Side-chain replacements in an antibody Fv against a HicB-like antitoxin

The starting design was an antibody Fv of 238 residues, modelled against a HicB-like antitoxin domain-containing protein from a toxin-antitoxin system. All structures and binding outcomes here were computed, and none was measured.

Target sequence: MQFTVRLEESEEGGYTAQCLELPAAISEGDTKEEALENIKEAIQLVLEVTREQSQVLGEVTKVDVPIA

Starting design: VH: QVQLVESGGGVVRPGRSLRLSCAASGFTLSGSITNWVRQAPGKGLEWVAYISMSGTRKYYRDSVKGRFTISRDDSKNTLYLQMNSLRTEDTAVYYCARENIEPGEDEDTLRLGSVWGLGTTVTVSS VL: DIVMTQSPLSLSVTPGEPASISCRSSQSLVHIHGLNMLDWYLQKPGHSPQLLIYLASNRYSGVPDRFSGSGSGTEYTLKISRVEAEDVGVYYCMQRVQVPLTFGQGTKLEIK

Predicted starting complex, target first:
């Protein structure tokens, strides 16, 4: 699958980008190239693992767990 | 040309430590999802560790939690696996694998980019 | 842990004939955005793994169109419409919806 990016120029001169295949991936940029770079990150975030089997101590893990 | 090269494997006794390195060239590891995957002799693939695109989320298989640490040095464009308290069960070829979103062939398109290294061998034996 | 079960574990195919490999997961692999978070890899003899299919049905760049993936939820299939000599190796399915990431046992494909 390719990821198709719709770019729209705003009235203030920036750009918004949205991935058509993954509508939750949306980004902005001051230039077309910046918006394209930012949409890559947004797509990657949608594709990253979202469920953690051992999330029982999630808050403790985020606050108390040493660097891993 | 894009490339991942692992190094730091070797033969060690149980209880010792090794640090594996995975050097990237032709692309930036910053902003990529990266994993360590291992394969024991004659066996299947086994996931070991994951570091998120931002570098802020790190995950490990249960059998290595507390012993192994994944990290990424963006200034050196290198992924690491620090392996402490090694056991004979850790004997394997270790691969680093990177996934990112890359420019597609057409304007306004993107595609998935997947790169695996050649692997480095770790042998833990008495 | 999500258990990934492949069938068959070994497959011997005459060149030019089709091949089919199934992968079943112990839990749904459907992402919150409706994606099937299942990938297929090929490890050729003496090489590192290479991605074939991502998100159940999408061919990776440079993968021949004789490879296709299908399925959803807990059941997935990799098909090769006409097996060629370079298709020899071990095929793995992998899920990336949940930590720990898990692979199937592998399916060894050989030429008769």
């Amino acid at each position: 699958m390719q990821f198709t990016v719709r770019l729209e120029e705003s009235e203030e001169g920036g750009y918004t980008a949205q991935c058509l295949e993954l509508p939750a991936a949306i980004s902005e940029g001051d230039t077309k190239e910046e918006a394209l770079e930012n949409i890559k990150e947004a797509i990657q975030l949608v594709l990253e693992v979202t469920r953690e089997q051992s999330q029982v101590l999630g808050e403790v893990t985020k606050v108390d767990v040493p660097i891993a | 040309q894009v490339q991942l090269v692992e190094s730091g494997g070797g033969v060690v006794r149980p209880g010792r430590s090794l640090r594996l390195s995975c050097a990237a060239s032709g692309f930036t590891l910053s902003g990529s999802i990266t994993n360590w995957v291992r394969q024991a002799p004659g066996k299947g693939l086994e996931w070991v560790a994951y570091i998120s695109m931002s570098g802020t989320r790190k995950y490990y298989r249960d059998s290595v939690k507390g012993r192994f640490t994944i990290s990424r040095d963006d200034s050196k464009n290198t992924l690491y696996l620090q392996m402490n308290s090694l056991r004979t069960e850790d004997t394997a070829v270790y691969y680093c694998a990177r996934e990112n979103i890359e420019p597609g062939e057409d304007e306004d398109t993107l595609r998935l980019g997947s790169v695996w290294g050649l692997g480095t061998t770790v042998t833990v034996s008495s | 842990d999500i258990v990934m079960t492949q069938s068959p574990l070994s497959l011997s195919v005459t060149p030019g004939e089709p091949a089919s490999i199934s992968c079943r997961s112990s839990q749904s692999l459907v992402h919150i955005h409706g994606l099937n978070m299942l990938d297929w890899y090929l490890q050729k003899p003496g090489h590192s793994p290479q991605l074939l299919i991502y998100l159940a049905s999408n061919r990776y760049s440079g993968v021949p169109d004789r490879f296709s993936g299908s399925g959803s939820g807990t059941e997935y299939t990799l098909k090769i419409s006409r097996v060629e000599a370079e298709d020899v190796g071990v095929y793995y399915c992998m899920q990336r919806v949940q930590v720990p990431l898990t692979f199937g046992q592998g399916t060894k494909l050989e030429i008769k």

Residues are numbered sequentially along each chain, not by an antibody scheme, and the binder's are marked heavy or light.

The Fv sat across a target helix and the target's N-terminal strand. CDR-H3 ran alongside the strand, with heavy Asp108 and Leu110 pairing backbone to backbone with target Val5 and Phe3, while heavy Ile101 lay between that strand and the helix. From CDR-H2, heavy Met53 rested on the helix and heavy Arg57 formed a salt bridge with target Glu48. CDR-L3 followed the target backbone around Arg51 and Gln53, and the other light loops reached target Met1, Leu22 and Leu47.

Trial 1 made the replacement heavy E99N, and its predicted effect on binding was negative. The glutamate, in CDR-H3, had a backbone hydrogen bond with target Gln44, whereas the asparagine variant could not be placed reliably on the target. The lost charge or shorter reach may have mattered, but that bond alone did not explain the result. The starting design remained the running best.

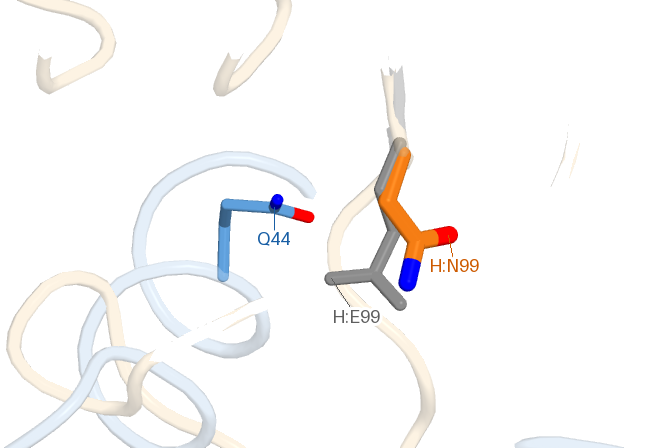
Heavy E99N near target Gln44, with the variant laid onto the earlier pose, the old side chain in gray, the new one in orange and the target's residues in blue. The close-ups each come from a single predicted structure, whose polar contacts are dashed; the description keeps to bonds found in a majority of the models.

With the running best as the baseline, heavy D108N in trial 2 raised predicted affinity for the target. This CDR-H3 position kept its main-chain pairing with target Val5, and heavy Glu105 gained a backbone hydrogen bond with target Gln2. Asparagine is nearly the same shape as aspartate but uncharged, so it may have been easier to draw out of water and against the strand. The replacement was carried forward.

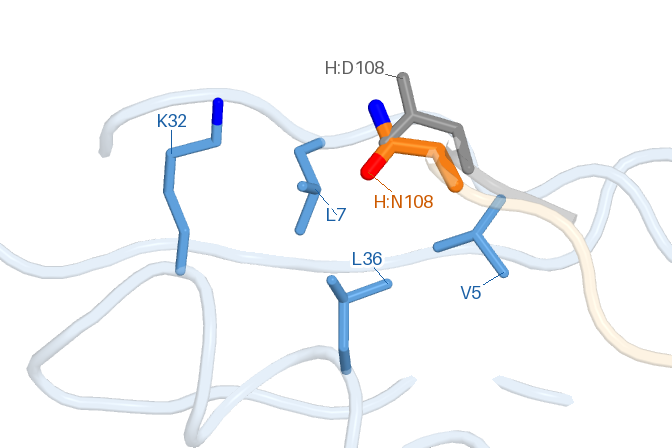
Heavy D108N with target Val5, Leu7, Lys32 and Leu36.

As I read the prediction, light M37L in trial 3 was a loss for binding. The CDR-L1 methionine had leaned on target Leu47, and with leucine the model found no dependable arrangement of the complex. Both side chains are hydrophobic, which suggests that the site suited the flexible, unbranched shape of methionine.

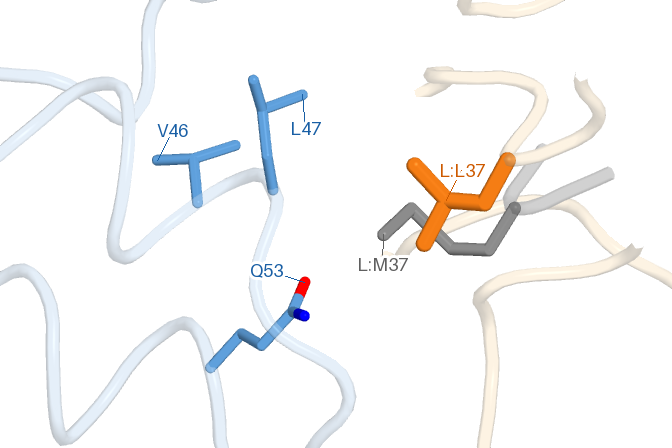
Light M37L with target Val46, Leu47 and Gln53.

For the light L101W variant of trial 4, binding was expected to be weaker than the running best's. The CDR-L3 leucine only grazed target Val49, and tryptophan made no consistent contact. Light Ile32 and His33 picked up packing on target Ser54 and Pro23, but heavy Tyr50 and Tyr59 both left target Val49, and heavy Tyr59 also left target Glu52. The large ring may have disturbed the neighboring heavy-chain surface.

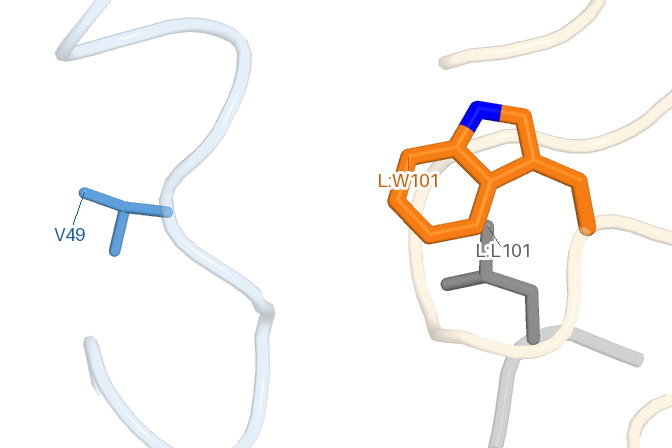
Light L101W with target Val49.

In terms of binding the target, heavy M53Q in trial 5 was predicted to make the binder far inferior to the running best. This CDR-H2 methionine had lain against target Gln44 and Leu45, with a backbone hydrogen bond to target Glu48. The glutamine variant had no trustworthy placement. Because the two side chains are similar in length, the likelier problem was putting a polar amide where a nonpolar group had covered the helix.

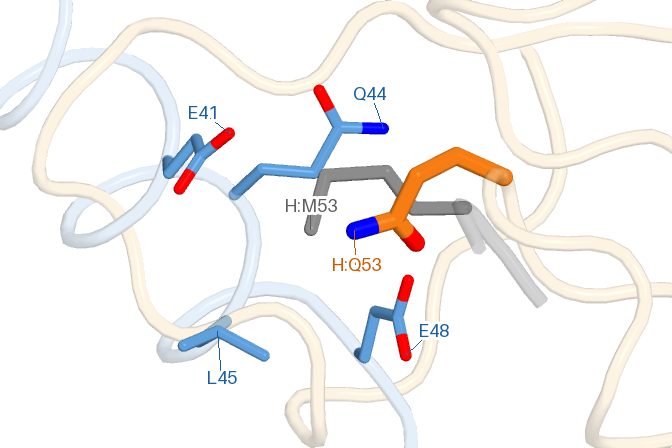
Heavy M53Q, laid onto the earlier pose, with target Glu41, Gln44, Leu45 and Glu48.

With heavy D106E in trial 6, the predicted strength of the interaction was essentially undisturbed. The CDR-H3 aspartate just brushed target Gln2, and the longer glutamate held no lasting contact. Heavy Glu105 and Thr109 lost their hydrogen bonds to target Gln2, which suggests that these bonds contributed little. The replacement was not kept.

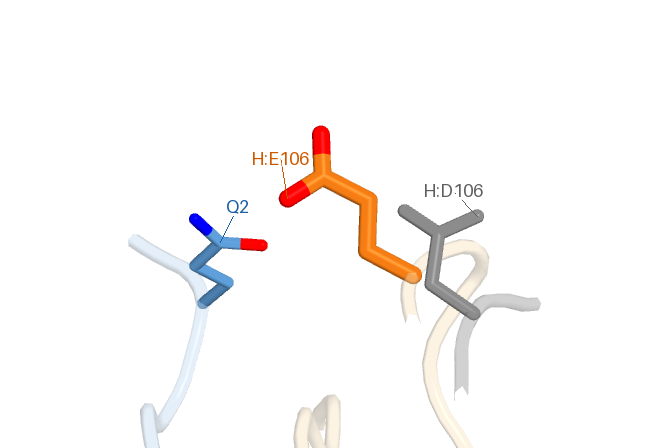
Heavy D106E with target Gln2.

In trial 7, the computed effect of light P100S on binding was positive. The CDR-L3 proline had made only glancing contact with target Gln53, while serine hydrogen-bonded to target Gln55 through both backbone and side chain. Serine supplies a hydroxyl and the backbone NH that proline lacks, and it frees the loop's geometry, any of which may have helped against this polar stretch.

The pose also shifted. Heavy Tyr50 gained a hydrogen bond to target Glu52, and heavy Arg57 gained packing and a salt bridge there. Heavy Tyr50 and Tyr59 came off target Val49, and heavy Glu105 lost its bond to target Gln2. The benefit may therefore have come partly from the new seating. Light P100S joined heavy D108N in the running best.

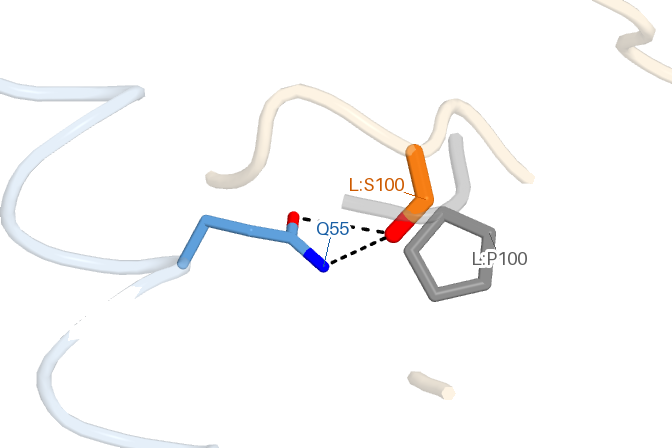
Light P100S with target Gln55, the old binder laid onto the new pose.

Against that running best, light H31N in trial 8 lowered modelled affinity for the target. The CDR-L1 histidine had both pressed on target Thr50 and hydrogen-bonded to it, whereas asparagine lay against target Ser54 instead. Heavy Tyr50 gained contact with target Arg51, but heavy Ile101 and Leu112 lost theirs with target Phe3. The histidine ring probably offered a combination of surface and polarity that the smaller amide could not match.

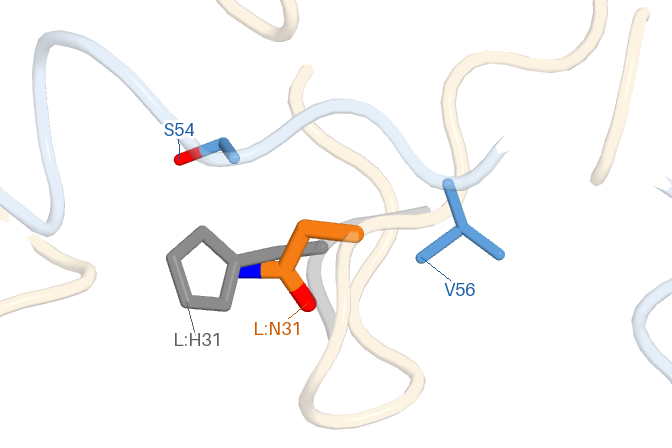
Light H31N with target Ser54 and Val56, the old binder laid onto the new pose.

The way I saw it, heavy L110I in trial 9 was a predicted loss for binding. The CDR-H3 leucine had nestled among target Phe3, Val5 and Lys40. Isoleucine kept the backbone pairing and packing with target Phe3, but traded the others for target Ile43. Heavy Ile101 also lost target Phe3, although heavy Glu105 regained its bond to target Gln2. Branching closer to the backbone apparently fitted the space between strand and helix less well.

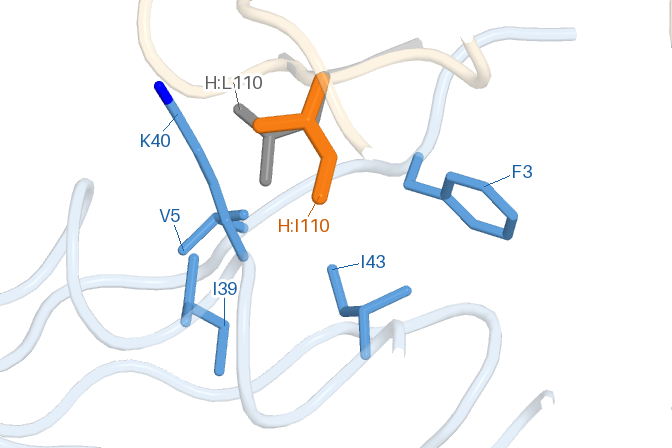
Heavy L110I with target Phe3, Val5, Ile39, Lys40 and Ile43.

For the heavy Y50K variant of trial 10, expected binding was far weaker than the running best's. The CDR-H2 tyrosine had hydrogen-bonded to target Glu48 and Glu52, and the lysine variant yielded no convincing complex. A positive charge might seem well suited to those glutamates, but the site probably depended on a rigid ring holding its hydroxyl in place. Heavy Arg57 already supplied a positive charge nearby.

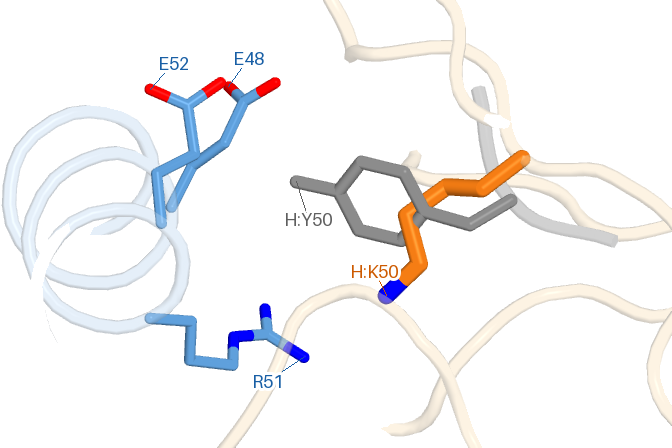
Heavy Y50K with target Glu48, Arg51 and Glu52.

As for binding the target, light L55R in trial 11 made the binder far inferior to the running best in the model. The CDR-L2 leucine had rested against target Gln2, and with arginine the position of the Fv became uncertain. A long, charged side chain was presumably hard to accommodate where a compact nonpolar one had met the start of the target chain.

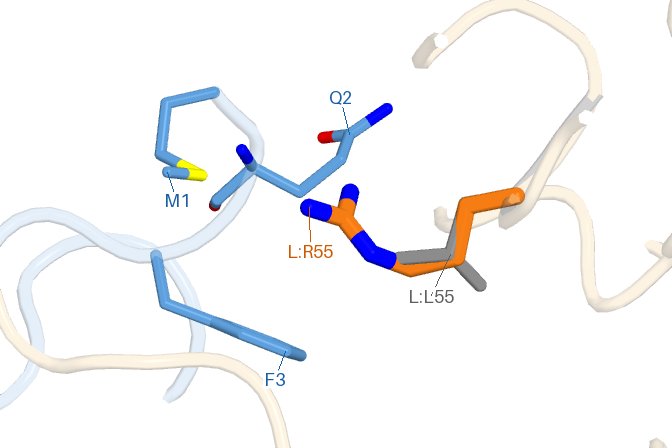
Light L55R, laid onto the earlier pose, with target Met1, Gln2 and Phe3.

Due to heavy L110T in trial 12, the modelled interaction was severely undermined. Threonine preserved the main-chain bond with target Phe3 but none of leucine's packing on target Phe3, Val5 and Lys40. Heavy Pro103 also lost target Lys40, while heavy Glu105 again bonded to target Gln2. Threonine branches like isoleucine but is smaller and more polar, so its larger penalty suggests that this position needed hydrophobic filling as well as backbone pairing.

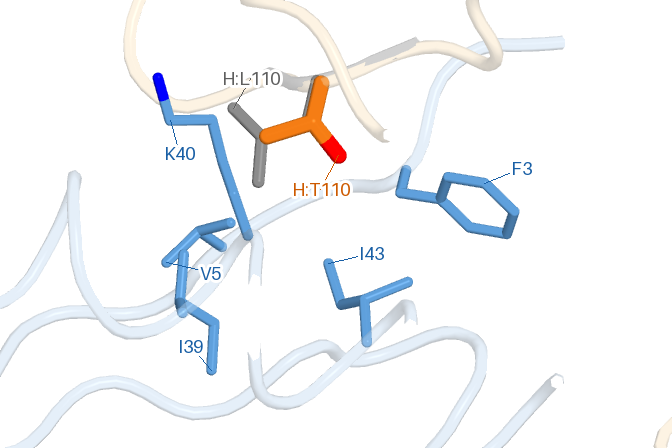
Heavy L110T with target Phe3, Val5, Ile39, Lys40 and Ile43.

The predicted effect of heavy M53N on binding, in trial 13, was negative. Asparagine retained methionine's packing and backbone bond at target Glu48 and added a side-chain hydrogen bond there, and heavy Glu105 bonded to target Gln2. However, the new side chain no longer covered target Gln44. Together with the glutamine result, this suggests that nonpolar coverage was worth more here than added polar bonding. The contacts did not explain why glutamine had cost more.

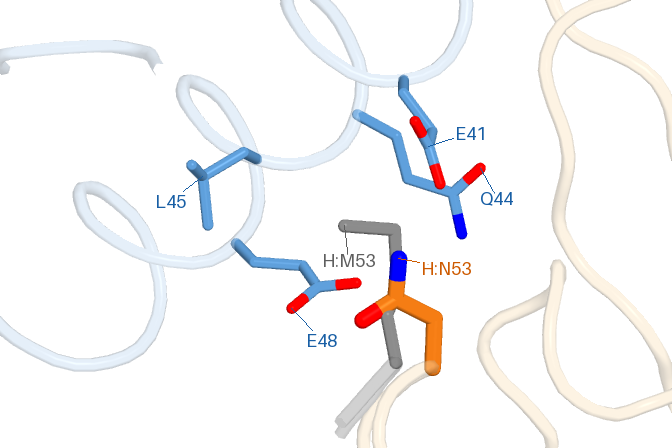
Heavy M53N with target Glu41, Gln44, Leu45 and Glu48.

Relative to the running best, light R96S in trial 14 raised computed affinity for the target. The CDR-L3 arginine had a backbone hydrogen bond with target Arg51, but it also placed its own positive charge close to that residue's. Serine kept the backbone bond and added one from its side chain. Replacing repulsion with a small, neutral partner plausibly accounted for the gain, which came even though heavy Leu112 lost contact with target Phe3. The replacement was carried forward.

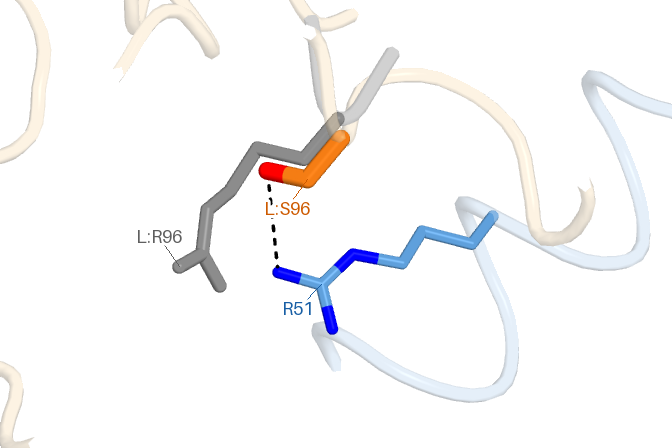
Light R96S with target Arg51.

To my eye, light L55K in trial 15 was a large loss for predicted binding. In the running best, this leucine now lay against target Phe3, and lysine found no stable partner on the target. Heavy Ile101 lost target Phe3 too, and light His33 and Leu35 came away from target Pro23 and Leu22. As with arginine, a long cationic side chain seemed incompatible with this largely nonpolar part of the interface.

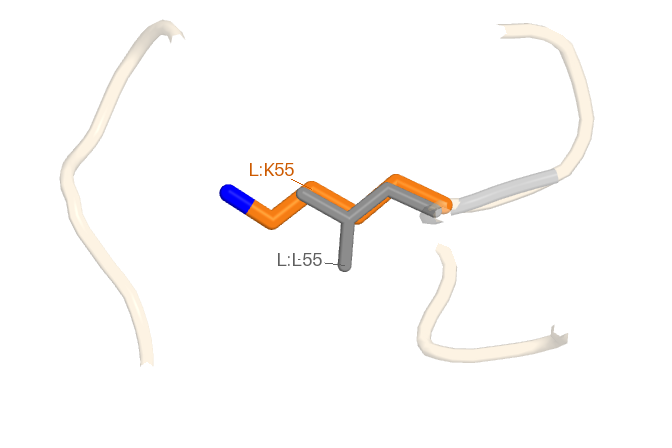
Light L55K, with the old binder laid onto the new pose and no target residue near enough to be drawn.

For the heavy E99W variant of trial 16, binding was expected to be much weaker than the running best's. By this stage the glutamate formed a salt bridge with target Arg51, whereas tryptophan merely skimmed target Gln44. Light Ser96 also lost its side-chain bond to target Arg51. New packing by heavy Tyr50 on target Glu52, and by heavy Leu112 and light Leu35 on target Phe3, did not compensate. Asparagine and tryptophan both removed the negative charge, which points to a preference for an acid here, although the salt bridge was absent from the starting pose.

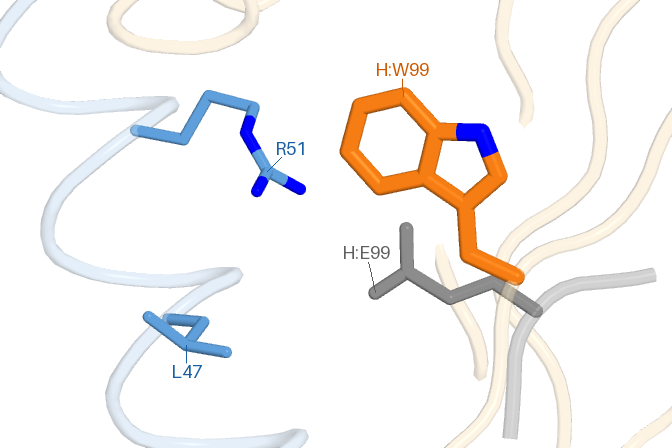
Heavy E99W with target Leu47 and Arg51.

The best design overall was that of trial 14, carrying heavy D108N, light P100S and light R96S. Its predicted binding ranked far above the starting design's, and its interface was modelled with moderate confidence.

Final design: VH: QVQLVESGGGVVRPGRSLRLSCAASGFTLSGSITNWVRQAPGKGLEWVAYISMSGTRKYYRDSVKGRFTISRDDSKNTLYLQMNSLRTEDTAVYYCARENIEPGEDENTLRLGSVWGLGTTVTVSS VL: DIVMTQSPLSLSVTPGEPASISCRSSQSLVHIHGLNMLDWYLQKPGHSPQLLIYLASNRYSGVPDRFSGSGSGTEYTLKISRVEAEDVGVYYCMQSVQVSLTFGQGTKLEIK

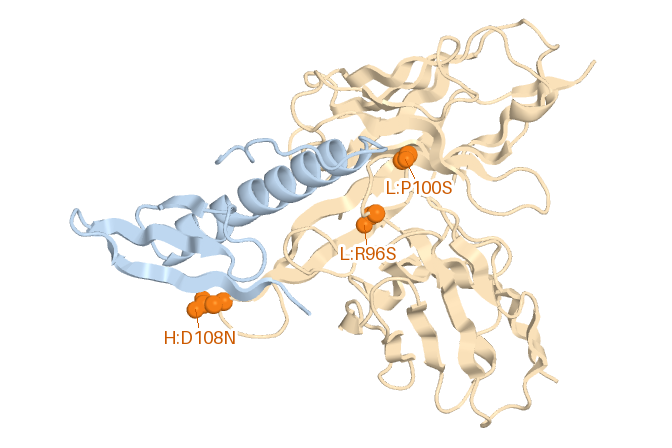
The whole final complex, with the target in pale blue, the binder in pale orange and the side chains that differ from the start as orange spheres.

Around target Phe3 and Val5, the predictions favored backbone pairing supported by well-fitted hydrophobic side chains. That meant leucine at heavy 110 and light 55, and neutral asparagine over aspartate at heavy 108. Heavy Ile101 shared this patch but was never varied. Along the target helix they favored methionine at heavy 53 over target Gln44, tyrosine at heavy 50 beside target Glu48, and histidine at light 31 on target Thr50, with the untested heavy Arg57 bridging target Glu48 and Glu52. Target Arg51 was best served by glutamate at heavy 99 and a small, neutral serine at light 96, and target Gln55 by serine at light 100.

The predictions disfavored positive charge at light 55, light 96 and heavy 50, polar amides at heavy 53, and tryptophan at heavy 99 or light 101. Even conservative changes of shape, such as isoleucine at heavy 110 or leucine at light 37, lowered predicted binding, while the peripheral heavy 106 accepted either acid.